# Minibinder variants against UPF0225 protein ACH46_04215

Target, UPF0225 protein ACH46_04215 from Actinomycetes: MTDRRCPCGSGERLSACCGRYLAGTGEGKAAPTAEALMRSRFTAFALGDETHLLATWHPDTRPPSCPPDSDTRWLFLTIDDVVDGTPFHATGVVEFTAVYRDDGGRGELHERSRFERIDGRWYYLDGVHAMR

Starting binder: QSKWLTKREREKVKELPPKFQEVLERGKGLKKAYELLKKLSKKELKELLKFFIEYMKNPMLFAPLWRGIERVIEEKSQ

Co-folded model of the target and the binder:
């Protein structure tokens, strides 16, 4: 695999960024913060790493599958805000803007996402889409 | 039935009119769901979008679908 720039937009090489955490296509290490987990999940959507998405989904909200959507190209991520989500917290919130492209052109998704830390690992709980 | 919906989401979807359920449960990928969306009226699409925002708490997973809803609404607008 070519060591490309990380899709999450950090500016780091994939192997030095989200590649450390990706369960399917990377090393599978636990993300240290809610933000790091969110960046890795965006990267997983961009790369089609279903394994990582399911493994990092909170058990209470995990869908039975999340097959890759070949009709959507995730382009980049901007982290807009972070509340808690450090190794000293049990919960965290990450607000972000994800830019994508599909047959209808370019679109943007703004989401406020909740995370929980269980036994030292962060999990995505759910999110709210902000349309306007 | 649906590969994308949790058990809780399936229970909420059952409260919808059958045509909305078909979009959320029977679609064989997001492209098929889009074809079903084109058959809905503008009013029905807005109602579905409201449900989606309130109850589907996984925005990135469903982003292509609710963007498809918005696109079809726009197409049916002037």
């Amino acid at each position: 695999m070519t060591d490309r720039r990380c899709p999450c937009g950090s500016g780091e090489r994939l192997s030095a960024c989200c590649g450390r955490y990706l369960a399917g296509t990377g090393e599978g290490k636990a993300a240290p913060t809610a933000e790091a987990l969110m960046r890795s999940r965006f990267t997983a959507f961009a790369l089609g790493d279903e394994t990582h998405l399911l493994a990092t989904w909170h058990p209470d909200t995990r869908p039975p599958s999340c097959p890759p959507d070949s009709d959507t190209r995730w382009l980049f991520l901007t982290i807009d805000d972070v509340v808690d989500g450090t190794p000293f917290h049990a919960t965290g919130v990450v607000e972000f803007t994800a830019v994508y492209r599909d047959d209808g052109g370019r679109g943007e998704l703004h989401e406020r996402s909740r995370f929980e830390r269980i036994d030292g690992r962060w999990y995505y709980l759910d999110g709210v889409h902000a349309m306007r | 039935q649906s590969k994308w919906l949790t058990k809780r989401e399936r229970e909420k979807v059952k409260e919808l009119p059958p045509k909305f359920q078909e979009v959320l449960e029977r679609g064989k990928g997001l492209k098929k769901a889009y074809e079903l969306l084109k058959k809905l009226s503008k009013k029905e699409l807005k109602e579905l979008l409201k449900f989606f925002i309130e109850y589907m708490k996984n925005p990135m997973l469903f982003a292509p679908l609710w963007r498809g809803i918005e696109r079809v609404i726009e197409e049916k607008s002037q």

Every structure and every change in binding described here is computed, not measured.

## The N-terminal loop and helices 4 and 5

The first variant pairs the binder mutations K3P and W66Y. Lys3 hydrogen-bonds through its backbone to target Ser65, and Trp66 in helix 5 rests against target Leu109 and His129. Predicted binding is unchanged, so the starting binder remains the working design. Pro3 keeps the bonds to Ser65, suggesting that the main chain does the work here, while Tyr66 retains only the His129 contact.

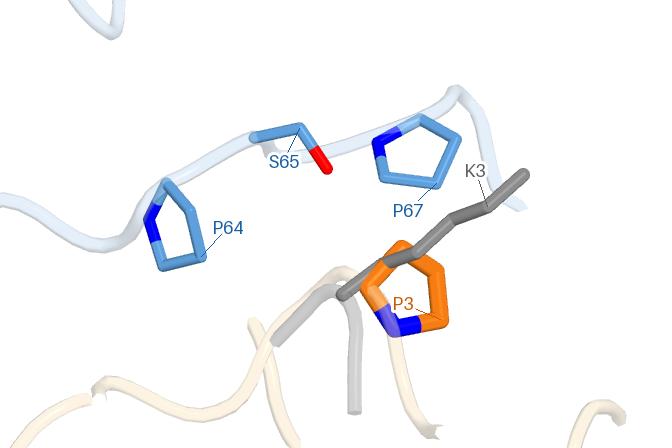
K3P beside target Pro64, Ser65 and Pro67, with the old side chain gray, the new one orange and target residues blue. Each close-up shows one of several predicted models, with close polar atoms joined by dashes; the text counts only contacts that most of the models share.

R67Y replaces a helix 5 arginine that lies against target Tyr100 and forms a salt bridge with target Asp102. The variant underperforms in silico and is dropped. It cannot be placed reliably on the target; losing the positive charge near Asp102 is a plausible cause.

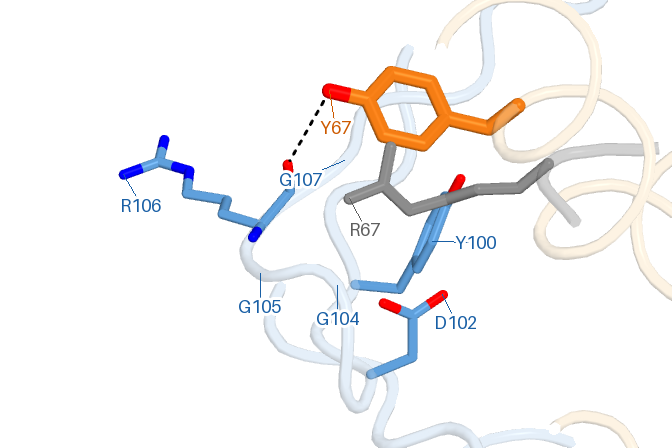
R67Y near target Tyr100, Asp102 and Gly104 to Gly107.

Next come I53P and P59S. Ile53 in helix 4 grazes target His129 and Met131, while Pro59 in helix 5 nestles among target Leu109, Glu111, Gly127, Val128 and His129. The calculation disfavors the pair, and neither is kept. No dependable binding geometry emerges. Serine may fill the proline's niche poorly, or the new proline may distort helix 4.

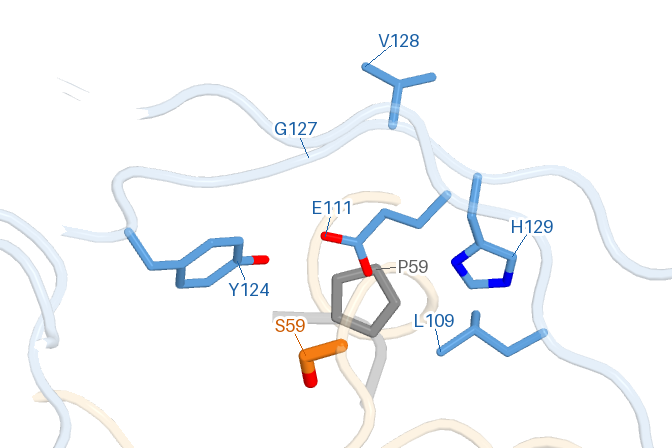
P59S among target Leu109, Glu111, Gly127, Val128 and His129.

M60E alters a helix 5 methionine surrounded by target Phe42, Phe45, Trp74, Phe96 and Leu109. Predicted binding is sharply reduced, and Met60 stays. The variant's position on the target is uncertain, but burying a carboxylate in this largely aromatic pocket would probably carry a heavy desolvation cost.

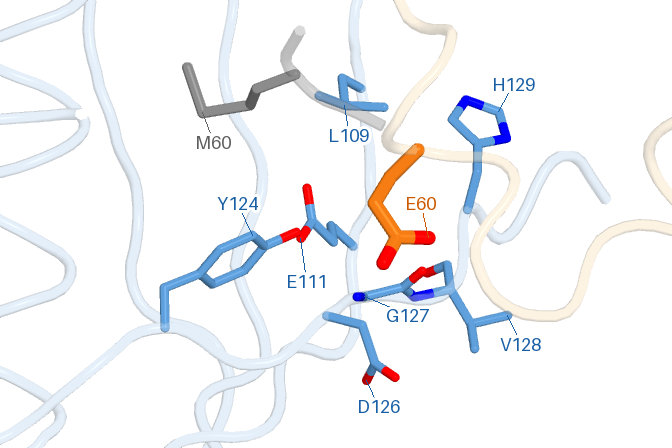
M60E laid onto the earlier design's pose, with target Leu109, Glu111, Tyr124 and Asp126 to His129.

## The loops and helices 2 and 3

T6N changes a loop threonine that only skims target Thr61, Arg62, Pro63 and Pro64. The predicted effect is strongly positive, and this becomes the working design. Asn6 sits against Thr61 and hydrogen-bonds to its backbone, so the longer reach of the amide may anchor the loop. Elsewhere, binder Lys57 gains contact with target Val128, and binder Asn58 loses its hydrogen bond to target Trp57.

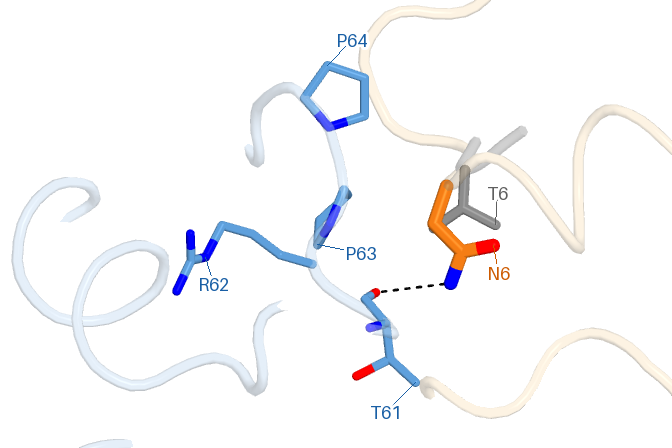
T6N alongside target Thr61, Arg62, Pro63 and Pro64.

L24M and L37A replace leucines in helices 2 and 3, neither in lasting contact with the target. The variant outperforms the working design in silico, and both mutations are carried forward. The new residues also stay off the target, though binder Lys28 gains a hydrogen bond to the backbone of target Pro67 and binder Arg67 loses packing against target Asp102. The helices may settle differently, but the contacts give no clear explanation.

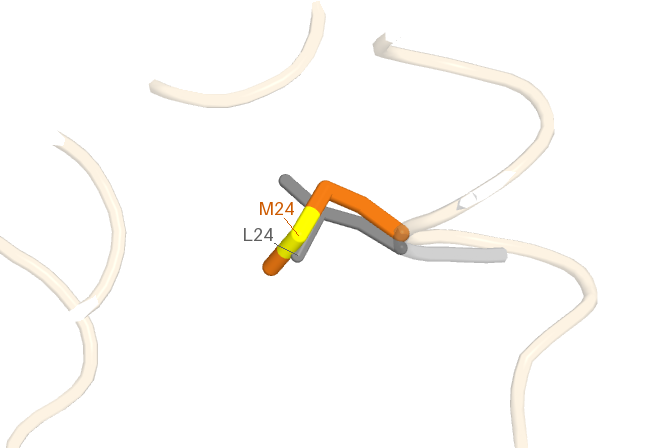
L24M, with no target residue near enough to be drawn.

The next variant combines K57H and L61E. Loop residue Lys57 meets target Asp126 and Val128 and shares a backbone hydrogen bond with target Gly127; Leu61 in helix 5 leans on target Trp57 and Cys66. The pair is computed to be highly unfavorable and is discarded. His57 keeps only the backbone bond, and Glu61 merely brushes target Phe45 and Cys66. A charge on this hydrophobic patch is a likely cost, although the lost packing at position 57 may contribute.

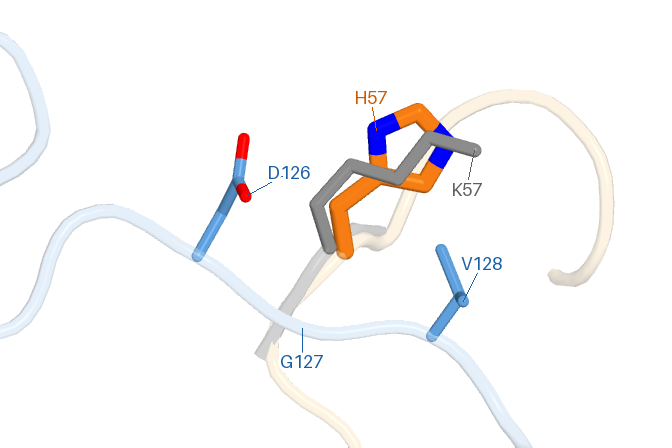
K57H next to target Asp126, Gly127 and Val128.

K3T and K28S both replace loop lysines. Lys3 makes its backbone bonds to target Ser65, and Lys28 touches target Pro67 and hydrogen-bonds to its backbone. Predicted binding is improved, and both enter the working design. Thr3 preserves the Ser65 bonds, while Ser28 gives up Pro67 for a faint contact with target Asp69. Threonine may suit an extended backbone, but the contacts do not explain the gain, and neither mutation can be credited alone.

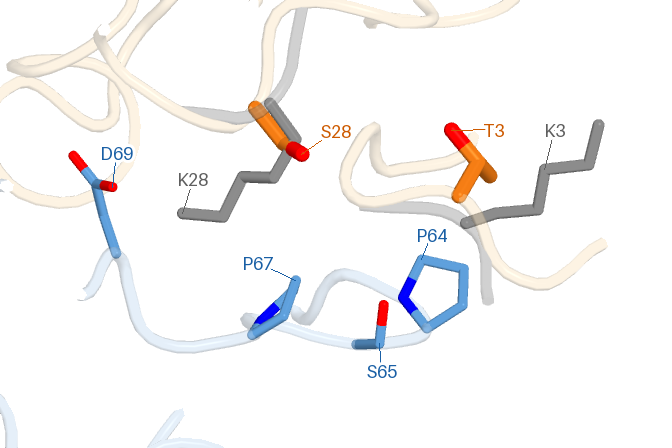
K3T and K28S with target Pro64, Ser65, Pro67 and Asp69.

## Helix 5 and the residues flanking it

L30H and L61W follow. Leu30 in helix 3 contacts target Asp71 and Asp102, and Leu61 still lies on target Trp57 and Cys66. The calculation shows no clear preference, so both leucines stay. His30 keeps the Asp102 contact and hydrogen-bonds through its backbone to target Asp69, while Trp61 adds target Phe45 to the leucine's partners. Losses may offset this: binder Pro59 leaves target Leu109, and binder Arg71 loses its salt bridge to Asp102.

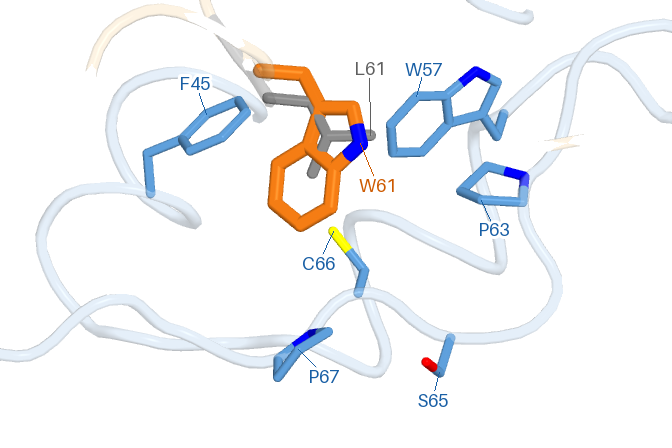
L61W amid target Phe45, Trp57, Pro63 and Cys66.

T3P is paired with A63L. Thr3 bonds to target Ser65, and Ala63 in helix 5 touches target Trp74. The predicted effect is neutral, and neither is adopted. Pro3 again preserves the backbone bonds. Leu63 reaches target Tyr100 as well as Trp74, but binder Met60 loses a backbone hydrogen bond to target Glu111, perhaps cancelling the benefit.

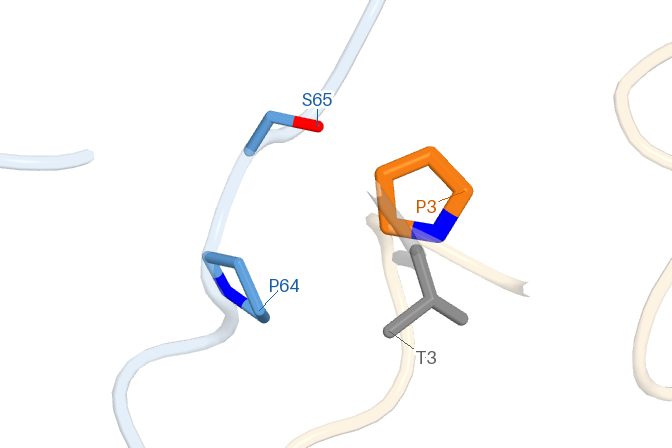
T3P beside target Pro64 and Ser65.

## The edges of the interface

Q1L and W4V alter the N-terminal loop, where Gln1 has no persistent partner and Trp4 lightly contacts target Pro63, Pro64, Ser65 and Pro67. The calculation strongly disfavors this variant, which is set aside. Val4 settles against Pro67, yet binder Leu30 and Lys31 lose contact with target Asp71, and binder Asn58 loses a hydrogen bond to target Tyr124. These distant losses suggest a shift in how the binder sits, which cannot be assigned to either mutation.

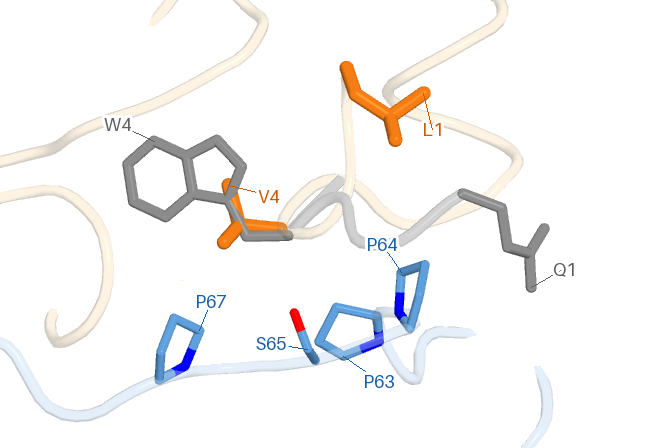
W4V and Q1L with target Pro63, Pro64, Ser65 and Pro67.

F52V changes a helix 4 residue with no regular target contact, and W66K accompanies it, replacing a tryptophan that now rests only on target His129. The pair is computed to be favorable and joins the working design. Val52 stays off the target, Lys66 keeps the His129 contact, and binder Asn58 loses its bond to target Tyr124. Position 66 apparently needs no aromatic ring, but the contacts leave the gain unexplained.

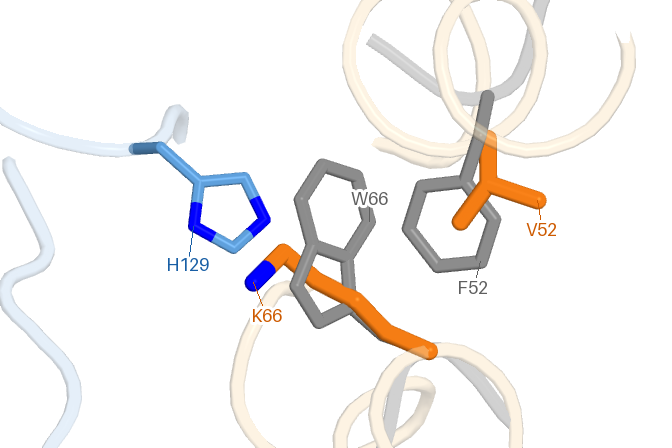
W66K and F52V with target His129.

R67K replaces an arginine that by now makes only glancing contact with target Tyr100 and Asp102. Predicted binding is essentially unchanged, and Arg67 is retained. Lys67 forms a salt bridge with Asp102. Together with the tyrosine variant, this suggests that positive charge matters more than which side chain supplies it.

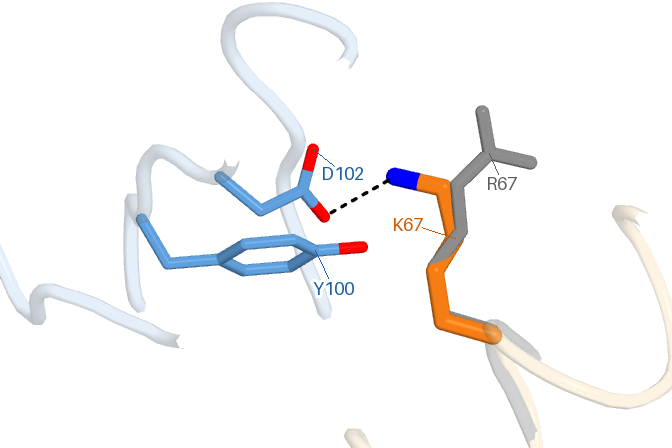
R67K near target Tyr100 and Asp102.

W4I on its own changes the loop tryptophan lying loosely over target Pro63, Ser65 and Pro67. The variant matches the working design in silico and is not taken up. Ile4 brushes the same residues and target Cys66. Loss of the indole ring alone therefore seems insufficient to explain the outcome of Q1L with W4V.

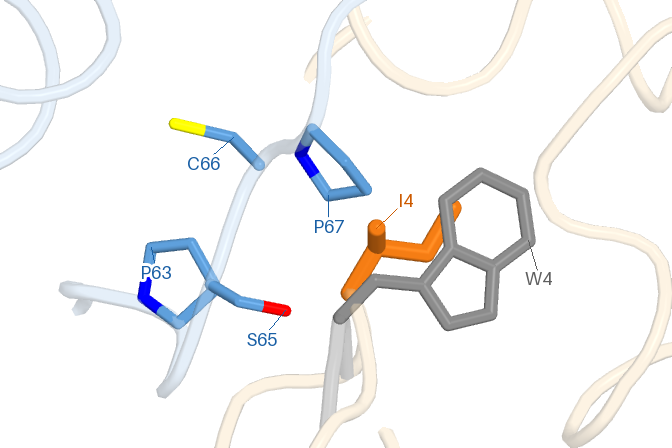
W4I alongside target Pro63, Ser65, Cys66 and Pro67.

## Around the target's acidic loops

I53H and P64L come next, with binder Ile53 resting on target His129 and binder Pro64, in helix 5, on target Asp69. The predicted effect is negative, and the working design stands. His53 keeps its partner, Leu64 adds target Thr72 and Tyr100, and binder Lys66 and Arg67 gain hydrogen bonds. These added contacts do not account for the decline; either mutation may disturb the binder's own shape.

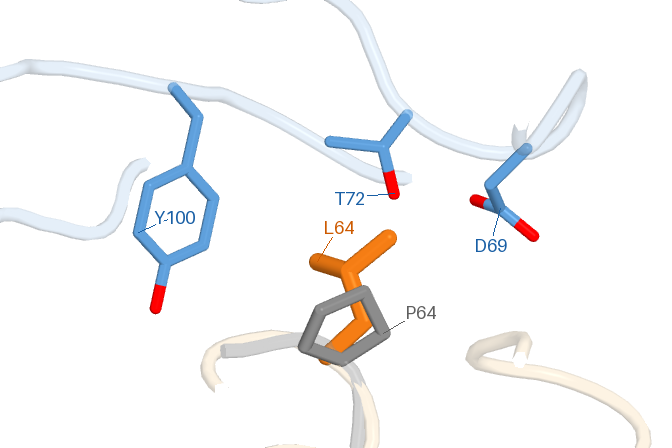
Binder mutation P64L with target Asp69, Thr72 and Tyr100.

L30A is combined with K57I. Leu30 contacts target Asp71 and Asp102 and bonds through its backbone to target Asp69, while Lys57 holds its backbone bond to target Gly127. The pair is computed to be neutral, and neither is kept. Both backbone bonds survive, which may explain the tolerance. Ala30 loses Asp102, Ile57 gains target Thr61 and Asp126, and binder Arg71 trades its salt bridges for contact with target Gly104.

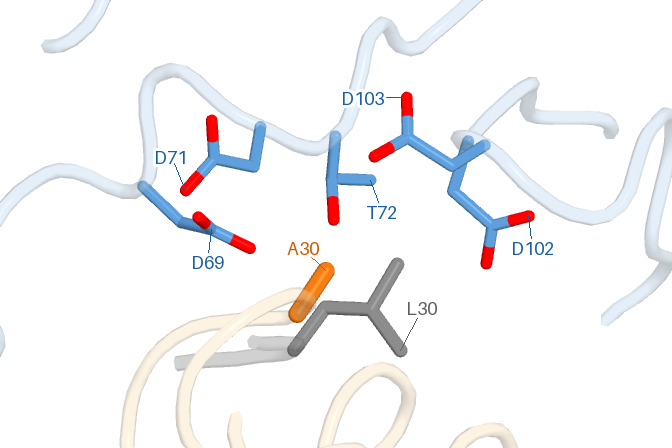
L30A facing target Asp69, Asp71, Thr72, Asp102 and Asp103.

## The whole interface

The best design carries K3T, T6N, L24M, K28S, L37A, F52V and W66K. It far outperforms the starting binder in silico, and its interface is predicted with confidence.

Final binder: QSTWLNKREREKVKELPPKFQEVMERGSGLKKAYELAKKLSKKELKELLKFVIEYMKNPMLFAPLKRGIERVIEEKSQ

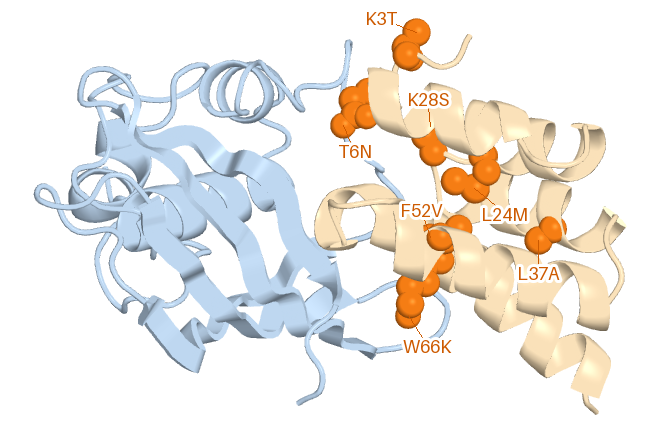
The final complex, with the target pale blue, the binder pale orange and side chains that differ from the start as orange spheres.

The predictions favor a hydrophobic center on binder helix 5: Met60 in the target's aromatic pocket, Pro59 against the target strands bearing Leu109 and His129, and a nonpolar residue at position 61 over target Trp57 and Cys66. Further along, they appear to favor arginine or lysine at binder position 67, near where binder Arg71 pairs with target Asp102 and Asp103.

In the binder's loops, the clearest preference is for Asn6, bonded to the backbone of target Thr61. Binder positions 3, 30 and 57 hydrogen-bond through their main chains and accept varied side chains.

The predictions argue against glutamate at binder position 60 and tyrosine at 67. On the less direct evidence of paired mutations, they also discourage glutamate at 61, replacing binder Ile53, Pro59 or Pro64, and combining Q1L with W4V. Variants with bulkier side chains at 61, 63 or 64 reach more of the target from those positions without improving predicted binding.